Designing a nanobody against a periplasmic or secreted lipoprotein

The chemical problem at this site is that oily and charged surfaces lie side by side. The target, a periplasmic or secreted lipoprotein (possibly just one domain of it), presents aromatic and aliphatic side chains on its helices, while neighboring loops carry acidic residues and a lysine. A binder has to cover nonpolar surface while compensating any polar groups it takes out of water. All structures and outcomes here come from computation, not measurement.

Target sequence: MRLPRNLSGQRLIYLLKIFGYQVTRQTGSHIRLTTLEMGEHHMTIPQHNALRVGTLSVILTDVAQHFQMSKEEVIEQLFKDEP

Starting nanobody (VHH): EVQLVESGGGLVQPGGSLRLSCAASGFTFSDYSMSWVRQAPGKGLEWIGRILPPGFTRYNPSLKSLVTISRDNSKNTLYLQMNSLRAEDTATYYCAREDILRQRVVEPSLDAIDYWGQGTTVTVSS

In silico complex, binder last:
């Protein structure tokens, strides 16, 4: 499954809620997300209108590592309704 | 319209086990966090636990050893397995859907629930 090319930071933040991530801090153009699911984990998401694919890939790898899932499983959960 | 229909309730002996089911329709079940909540006769609502769309669970600490929540997204069905049942587990058990926008990072709460089933009654008695 390919990564979306035009995914906004805000859309990604919304989708990540299915893994229990919530906004806990905003600093300038960056938003800090925190989940307590499978332990406490924090990430920072840039508020860009379109995330670079490399940035998105790093974020998805970080999520996959925390939840002990493959990156492909994370992609399937987040983007099951995306083209 | 959103429908949540619980089944599997009934009379069970102390020490017994019971599995409740909740059939969901009218929404994309696999996108939503789901909860089980119970209400014993004459008591307030007691949150049992929550399961996220990928299947990760959190439980009320006082009930954690007695219950297991699972889901089958391909069947639009939520489950509650209860073991070692006691008389105080007598209650109406509700399936509930959470509004993903009202979830909180800290303790899940009843405030996140936007739709409730009608409930199924479990009676634990000899």
């Amino acid at each position: 499954m390919r990564l979306p090319r035009n995914l906004s930071g805000q859309r990604l933040i919304y989708l990540l809620k299915i893994f229990g991530y919530q906004v806990t801090r905003q600093t300038g153009s960056h938003i800090r997300l925190t989940t307590l699911e499978m332990g406490e984990h924090h990430m920072t998401i840039p508020q860009h209108n379109a995330l670079r694919v490399g940035t998105l890939s790093v974020i998805l790898t970080d999520v996959a590592q925390h939840f002990q899932m493959s990156k492909e499983e994370v992609i399937e959960q987040l983007f099951k309704d995306e083209p | 319209e959103v429908q949540l229909v619980e089944s599997g309730g009934g009379l069970v002996q102390p020490g017994g086990s019971l599995r409740l089911s909740c059939a969901a329709s009218g929404f994309t079940f696999s996108d939503y966090s789901m909860s089980w909540v119970r209400q014993a006769p004459g008591k307030g609502l007691e949150w049992i636990g929550r399961i996220l769309p990928p299947g990760f669970t959190r439980y009320n600490p006082s009930l954690k050893s007695l219950v297991t929540i699972s889901r089958d997204n391909s069947k639009n069905t939520l489950y509650l397995q209860m073991n070692s049942l006691r008389a105080e587990d007598t209650a109406t058990y509700y399936c509930a859907r959470e509004d993903i926008l009202r979830q909180r990072v800290v303790e899940p709460s009843l405030d996140a629930i936007d739709y409730w089933g009608q409930g199924t009654t479990v009676t634990v008695s000899s």

Numbering is sequential along each chain, with no antibody scheme. Each mutant is made from the running best and compared with it.

1. S30R replaces a CDR1 serine whose backbone hydrogen-bonds to target K80. The mutant scores about level with the starting design, which stays the running best. The arginine forms a salt bridge with target D81 but also lies against the positively charged K80, so attraction and repulsion may roughly cancel.

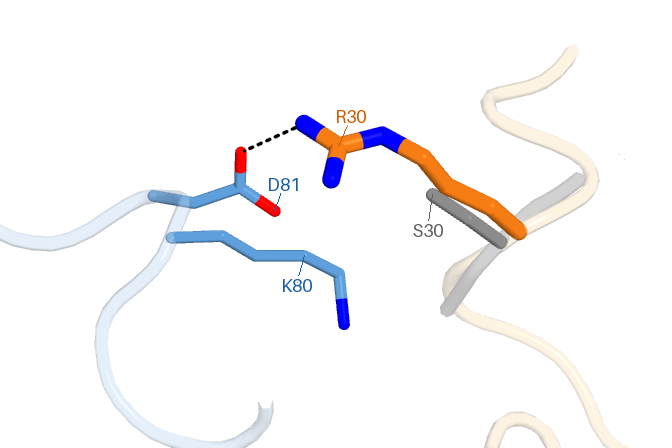
S30R beside target K80 and D81, with the old side chain in gray, the new one in orange and target residues in blue. These views use one predicted model apiece and draw its polar contacts as dashes; the text counts only contacts that most of the models share.

2. D31R reverses the charge of a CDR1 aspartate that forms a salt bridge with target K80. Predicted binding is stronger, and this becomes the running best. The arginine hydrogen-bonds to the backbone of target Q77 and L78 and rests against D81. Carbonyls at a helix end are good partners for arginine, which probably outweighs losing both the salt bridge and binder S30's bond to K80.

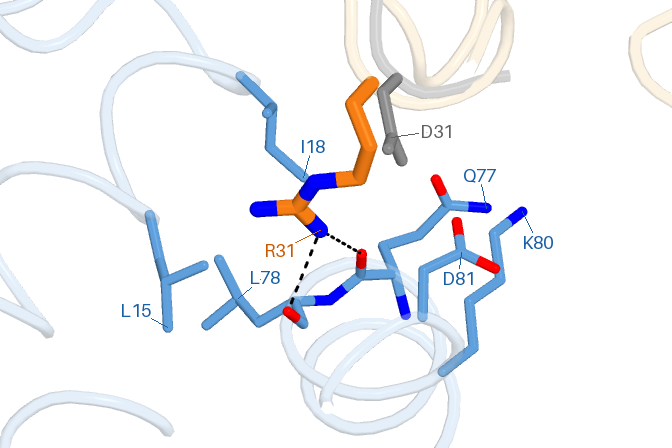
D31R with target Q77, L78, K80 and D81.

3. P54L changes a CDR2 proline nestled against target I18, F19 and Q77. The substitution is computed to be unfavorable. Leucine reaches the same residues, but binder L52 and F56 lose target F19, and binder L101 loses target Y14. The compact, rigid proline may be what lets the surrounding side chains settle onto the target.

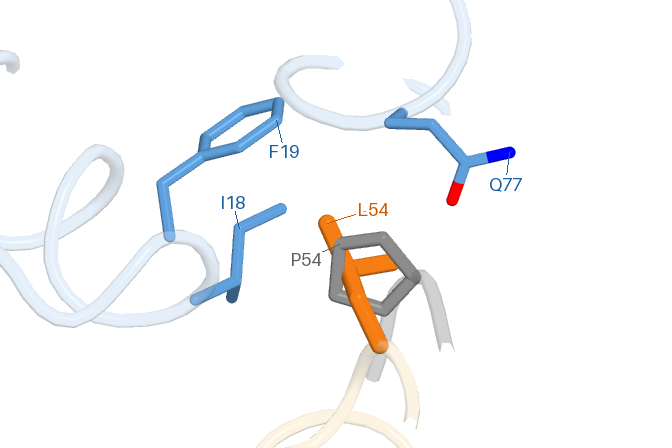
P54L with target I18, F19 and Q77.

4. F56P removes a CDR2 aromatic ring that touches target F19, M38 and F67. This mutant scores below the running best. Proline still meets M38 and F67 but no longer reaches F19. It is probably too small to span this hydrophobic patch, and it may also constrain the backbone awkwardly.

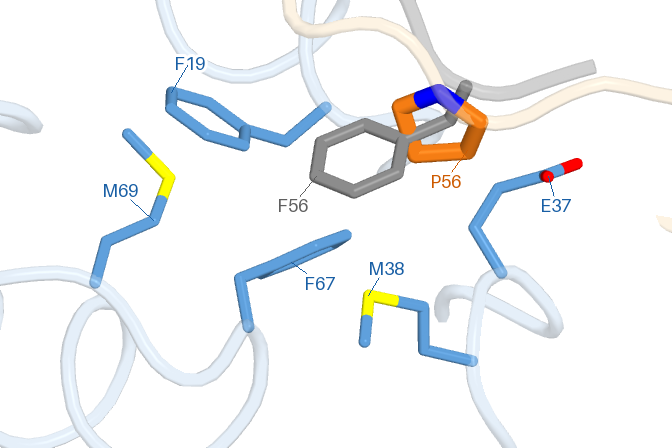
F56P among target F19, M38 and F67.

5. L52M alters a CDR2 leucine lying against target F19 and E37. It is expected to hurt binding. Methionine keeps both contacts. Elsewhere, binder T28 meets target D81 and binder Q103 hydrogen-bonds to the backbone of target K17, while binder L101 loses target Y14. These shifts do not clearly explain the result, although ordering a more flexible side chain could carry a cost.

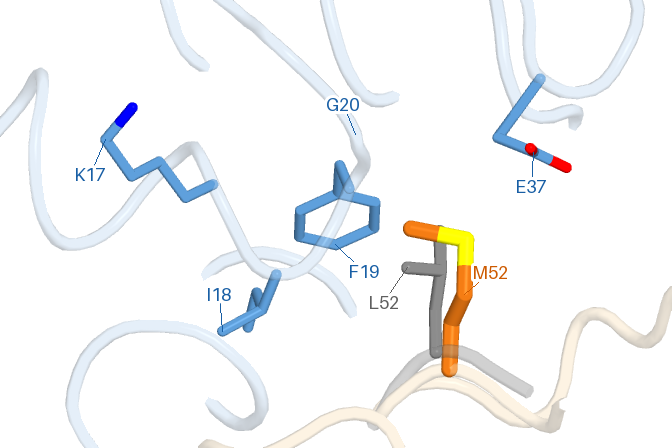
L52M near target I18, F19 and E37.

6. P54W puts tryptophan in place of the CDR2 proline that contacts target I18, F19 and Q77. Predicted binding is far weaker. The complex cannot be modelled reliably, so there are no new contacts to interpret. Together with P54L, this suggests that the position has little spare room, depends on proline's backbone geometry, or both.

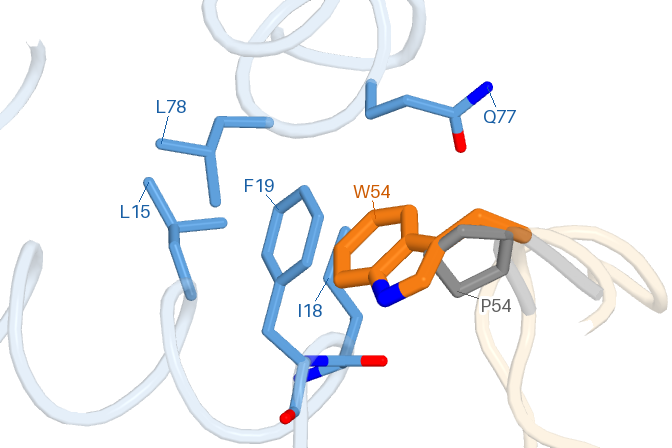
P54W laid onto the earlier design's pose, with target I18, F19 and Q77.

7. R50S and R58T together replace CDR2 arginines that each form a salt bridge with target E37 in the running best. The double mutant scores far below it. Binder T58 hydrogen-bonds to E37, but S50 finds no lasting partner. Binder R31 also loses contact with target D81, and binder V105 with target Q22. Lost charge pairing at E37 is the likely cause, though this mutant cannot separate the substitutions.

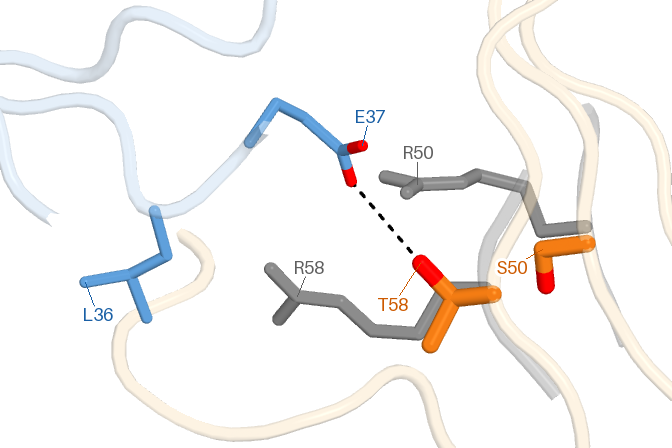
R50S and R58T with target L36 and E37.

8. L101Y exchanges a CDR3 leucine that leans on target Y14. It is predicted to be harmless but brings no gain, so leucine stays. The tyrosine only grazes Y14, and binder R58 loses its salt bridge with target E37. That tolerance suggests that neither close packing at position 101 nor the R58 bridge contributes much.

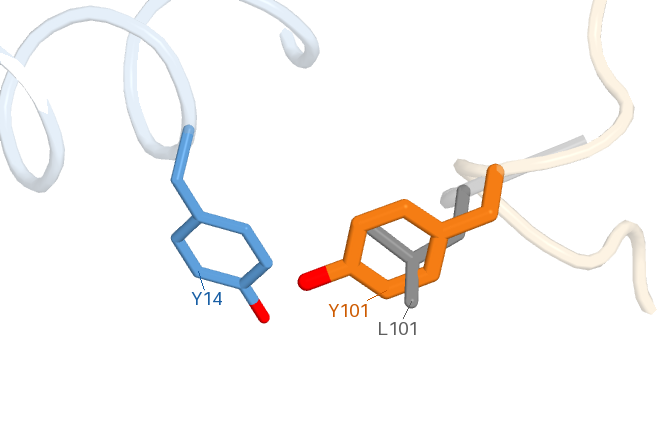
L101Y next to target Y14.

9. S30R and I100L come together, at a CDR1 serine now hydrogen-bonded to target D81 and a CDR3 isoleucine touching target Y14 and K17. The pair is computed to be favorable, and both join D31R in the running best. Binder R30 forms a salt bridge with D81 and, despite the like charge, lies along target K80 and bonds to its backbone. Binder R31 trades its D81 contact for a bond to that backbone too, while L100 keeps only K17. The richer CDR1 network may explain the gain, but S30R alone was neutral in an earlier background and I100L is untested alone, so neither can take the credit.

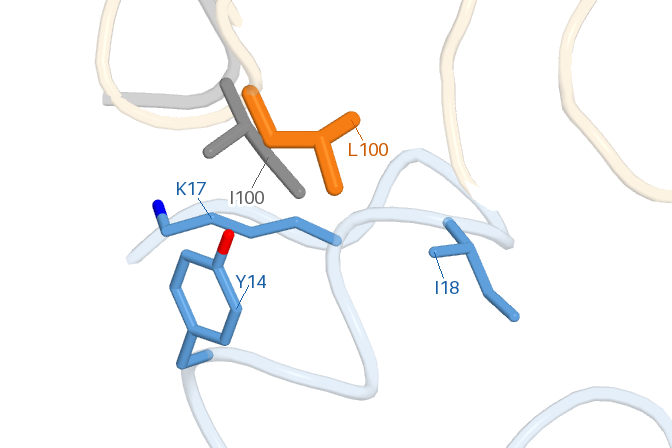
I100L with target Y14, K17 and I18.

10. L100D places a carboxylate where the CDR3 leucine touches target K17. This is predicted to be harmful. Aspartate forms no salt bridge with the lysine and hardly reaches it or target Y14. Binder F56 picks up target M69, but binder R31 loses its bond to the target K80 backbone and a salt bridge with E82. Position 100 seems to need nonpolar contact, which a lysine's long hydrocarbon stem can supply.

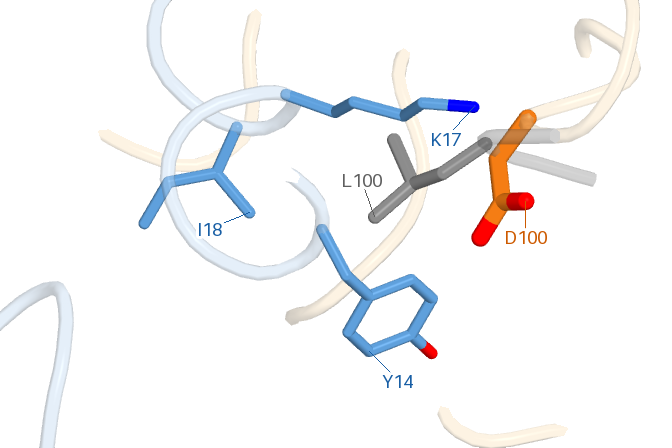
L100D beside target Y14, K17 and I18.

11. V105I enlarges a CDR3 valine that sits on the target's strand residues Q22 and T34. The mutant scores above the running best and takes its place. Isoleucine retains those contacts and also reaches target L36, while binder R31's salt bridge with target E82 becomes a simple contact. The extra carbon plausibly buries more surface while preserving valine's beta-branched shape.

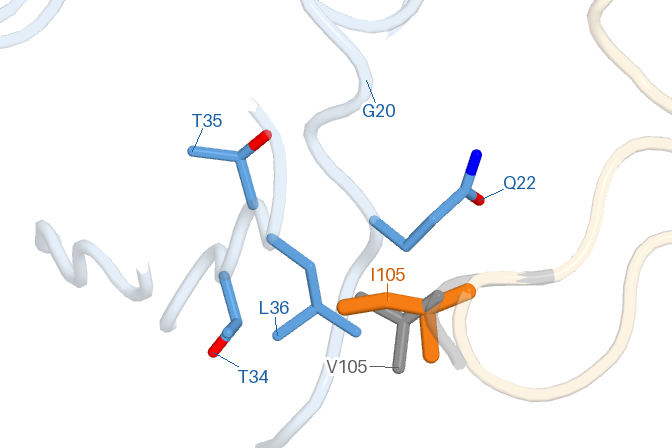
V105I with target Q22, T34 and L36.

12. R30K swaps the CDR1 arginine that lies along target K80, bonds to its backbone and pairs with D81. Predicted binding is weaker. Lysine keeps the D81 salt bridge and rests against that residue, but the K80 interactions disappear. Positive charge alone appears insufficient in this background, perhaps because arginine's broad guanidinium group can engage neighboring partners at once.

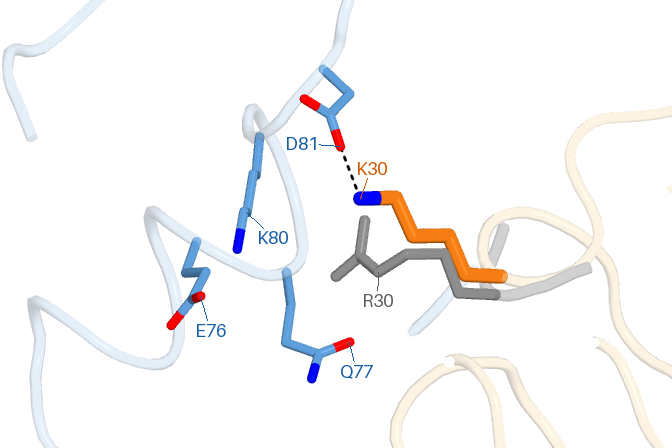
R30K near target Q77, K80 and D81.

13. L100W introduces an indole ring at the CDR3 leucine, which now contacts both target Y14 and K17. The substitution is computed to be unfavorable. Tryptophan touches the same residues, but binder L101 loses Y14, and binder R31's contact with target E82 reverts to a salt bridge. The larger ring may disturb its neighbor without finding any new partner of its own.

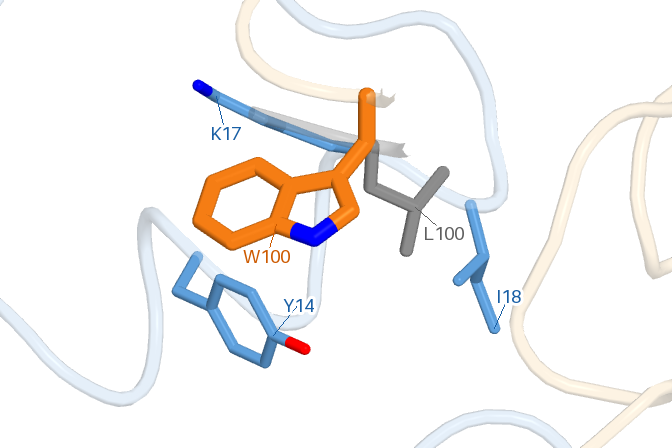
L100W with target Y14, K17 and I18.

14. R50T replaces a CDR2 arginine paired with target E37, this time leaving binder R58 in place. The mutant scores far below the running best. Threonine makes no persistent contact with the target, and the only other shift is binder R31 forming a salt bridge with target E82. This points to the R50 bridge as a major anchor, whose loss could be enough to explain mutant 7.

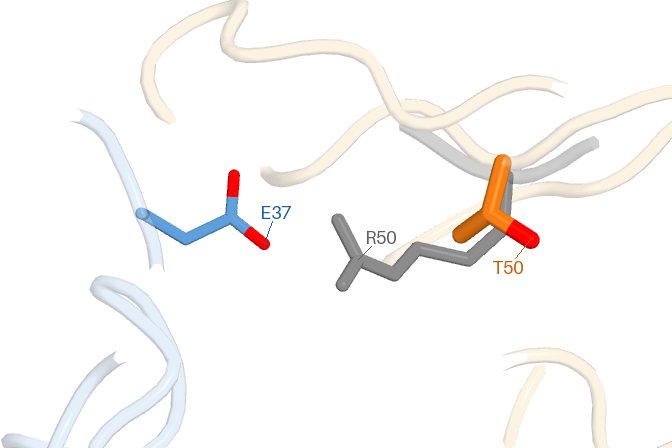
R50T and target E37.

15. P53Y changes the CDR2 proline that rests on target I18. It is expected to hurt binding badly. Tyrosine leaves I18 for target F19 and Q77, and binder R30 and R31 both lose their bonds to the target K80 backbone. New links from binder R30, R31 and Q103 to the target's Q77 backbone, E82 and Q22, respectively, do not compensate. The bulky ring probably shifts how the nanobody sits.

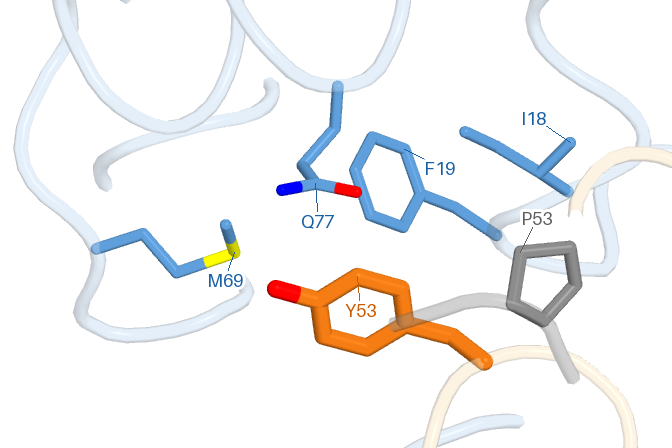
P53Y among target I18, F19, M69 and Q77.

16. P54K and L100W jointly replace the CDR2 proline against target I18, F19 and Q77 and the CDR3 leucine against target Y14 and K17. Predicted binding is much weaker, and no dependable arrangement of the complex emerges. Since L100W alone has a smaller cost, P54K probably adds to the damage, perhaps by forcing a long, charged side chain into a snug, largely nonpolar spot.

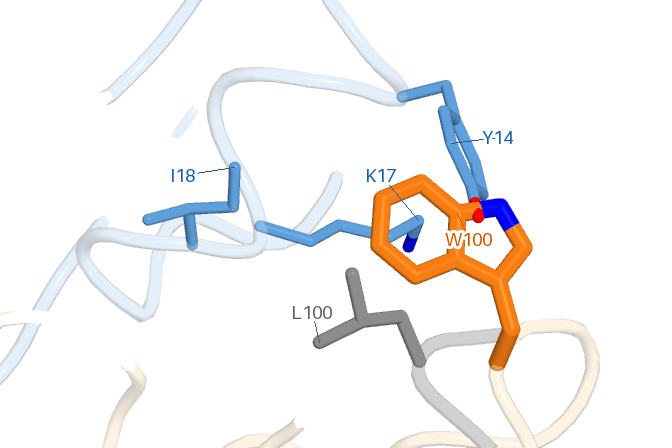
L100W laid onto the earlier design's pose, with target Y14, K17 and I18.

17. R31H replaces the CDR1 arginine that bonds to the backbone of target L78 and K80 and touches E82. This substitution is predicted to be harmful. Histidine keeps only the K80 bond, and binder R30 loses its salt bridge with target D81. A shorter, mostly neutral side chain presumably cannot match arginine's reach across the helix end and adjoining loop.

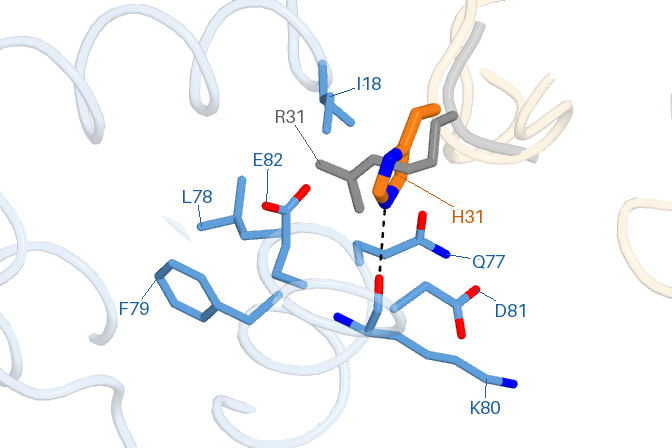
R31H with target L78, K80, D81 and E82.

The best design overall is mutant 11, which carries S30R, D31R, I100L and V105I. It scores far above the starting nanobody, and its interface is predicted with moderate confidence.

Final sequence: EVQLVESGGGLVQPGGSLRLSCAASGFTFRRYSMSWVRQAPGKGLEWIGRILPPGFTRYNPSLKSLVTISRDNSKNTLYLQMNSLRAEDTATYYCAREDLLRQRIVEPSLDAIDYWGQGTTVTVSS

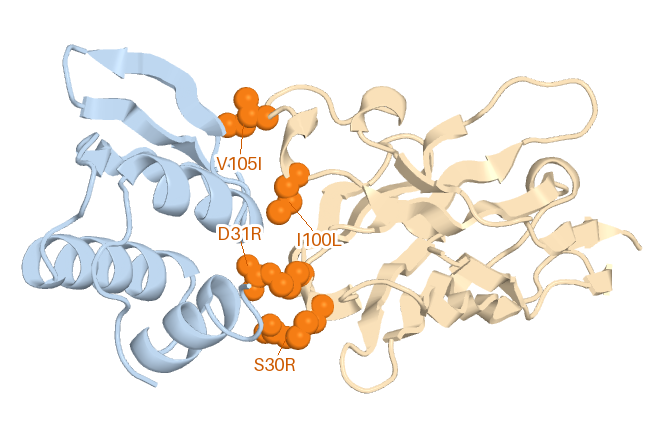
The whole final complex, with the target in pale blue, the binder in pale orange and the side chains that differ from the start as orange spheres.

So what does this target want? In CDR2, the predictions favor arginine at binder position 50 to pair with target E37, and a closely fitted hydrophobic surface over target I18, F19, M38 and F67. That means leucine at 52, prolines at 53 and 54, and phenylalanine at 56. In CDR1 they favor arginines at 30 and 31, engaging the target's backbone at L78 and K80 and the acidic D81 and E82, with the cleaner evidence at 31. In CDR3 they favor medium aliphatic side chains: leucine at 100 against target Y14 and K17, and isoleucine at 105 reaching target L36. Binder position 101 accepts either leucine or tyrosine.

The largest predicted penalties come from removing R50 or putting large aromatic rings in place of the CDR2 prolines, and lysine at 54 looks risky too. The predictions also disfavor aspartate or tryptophan at 100, proline at 56, and even the conservative-looking L52M, R30K and R31H. At this site, reach and shape appear to matter alongside charge and hydrophobicity.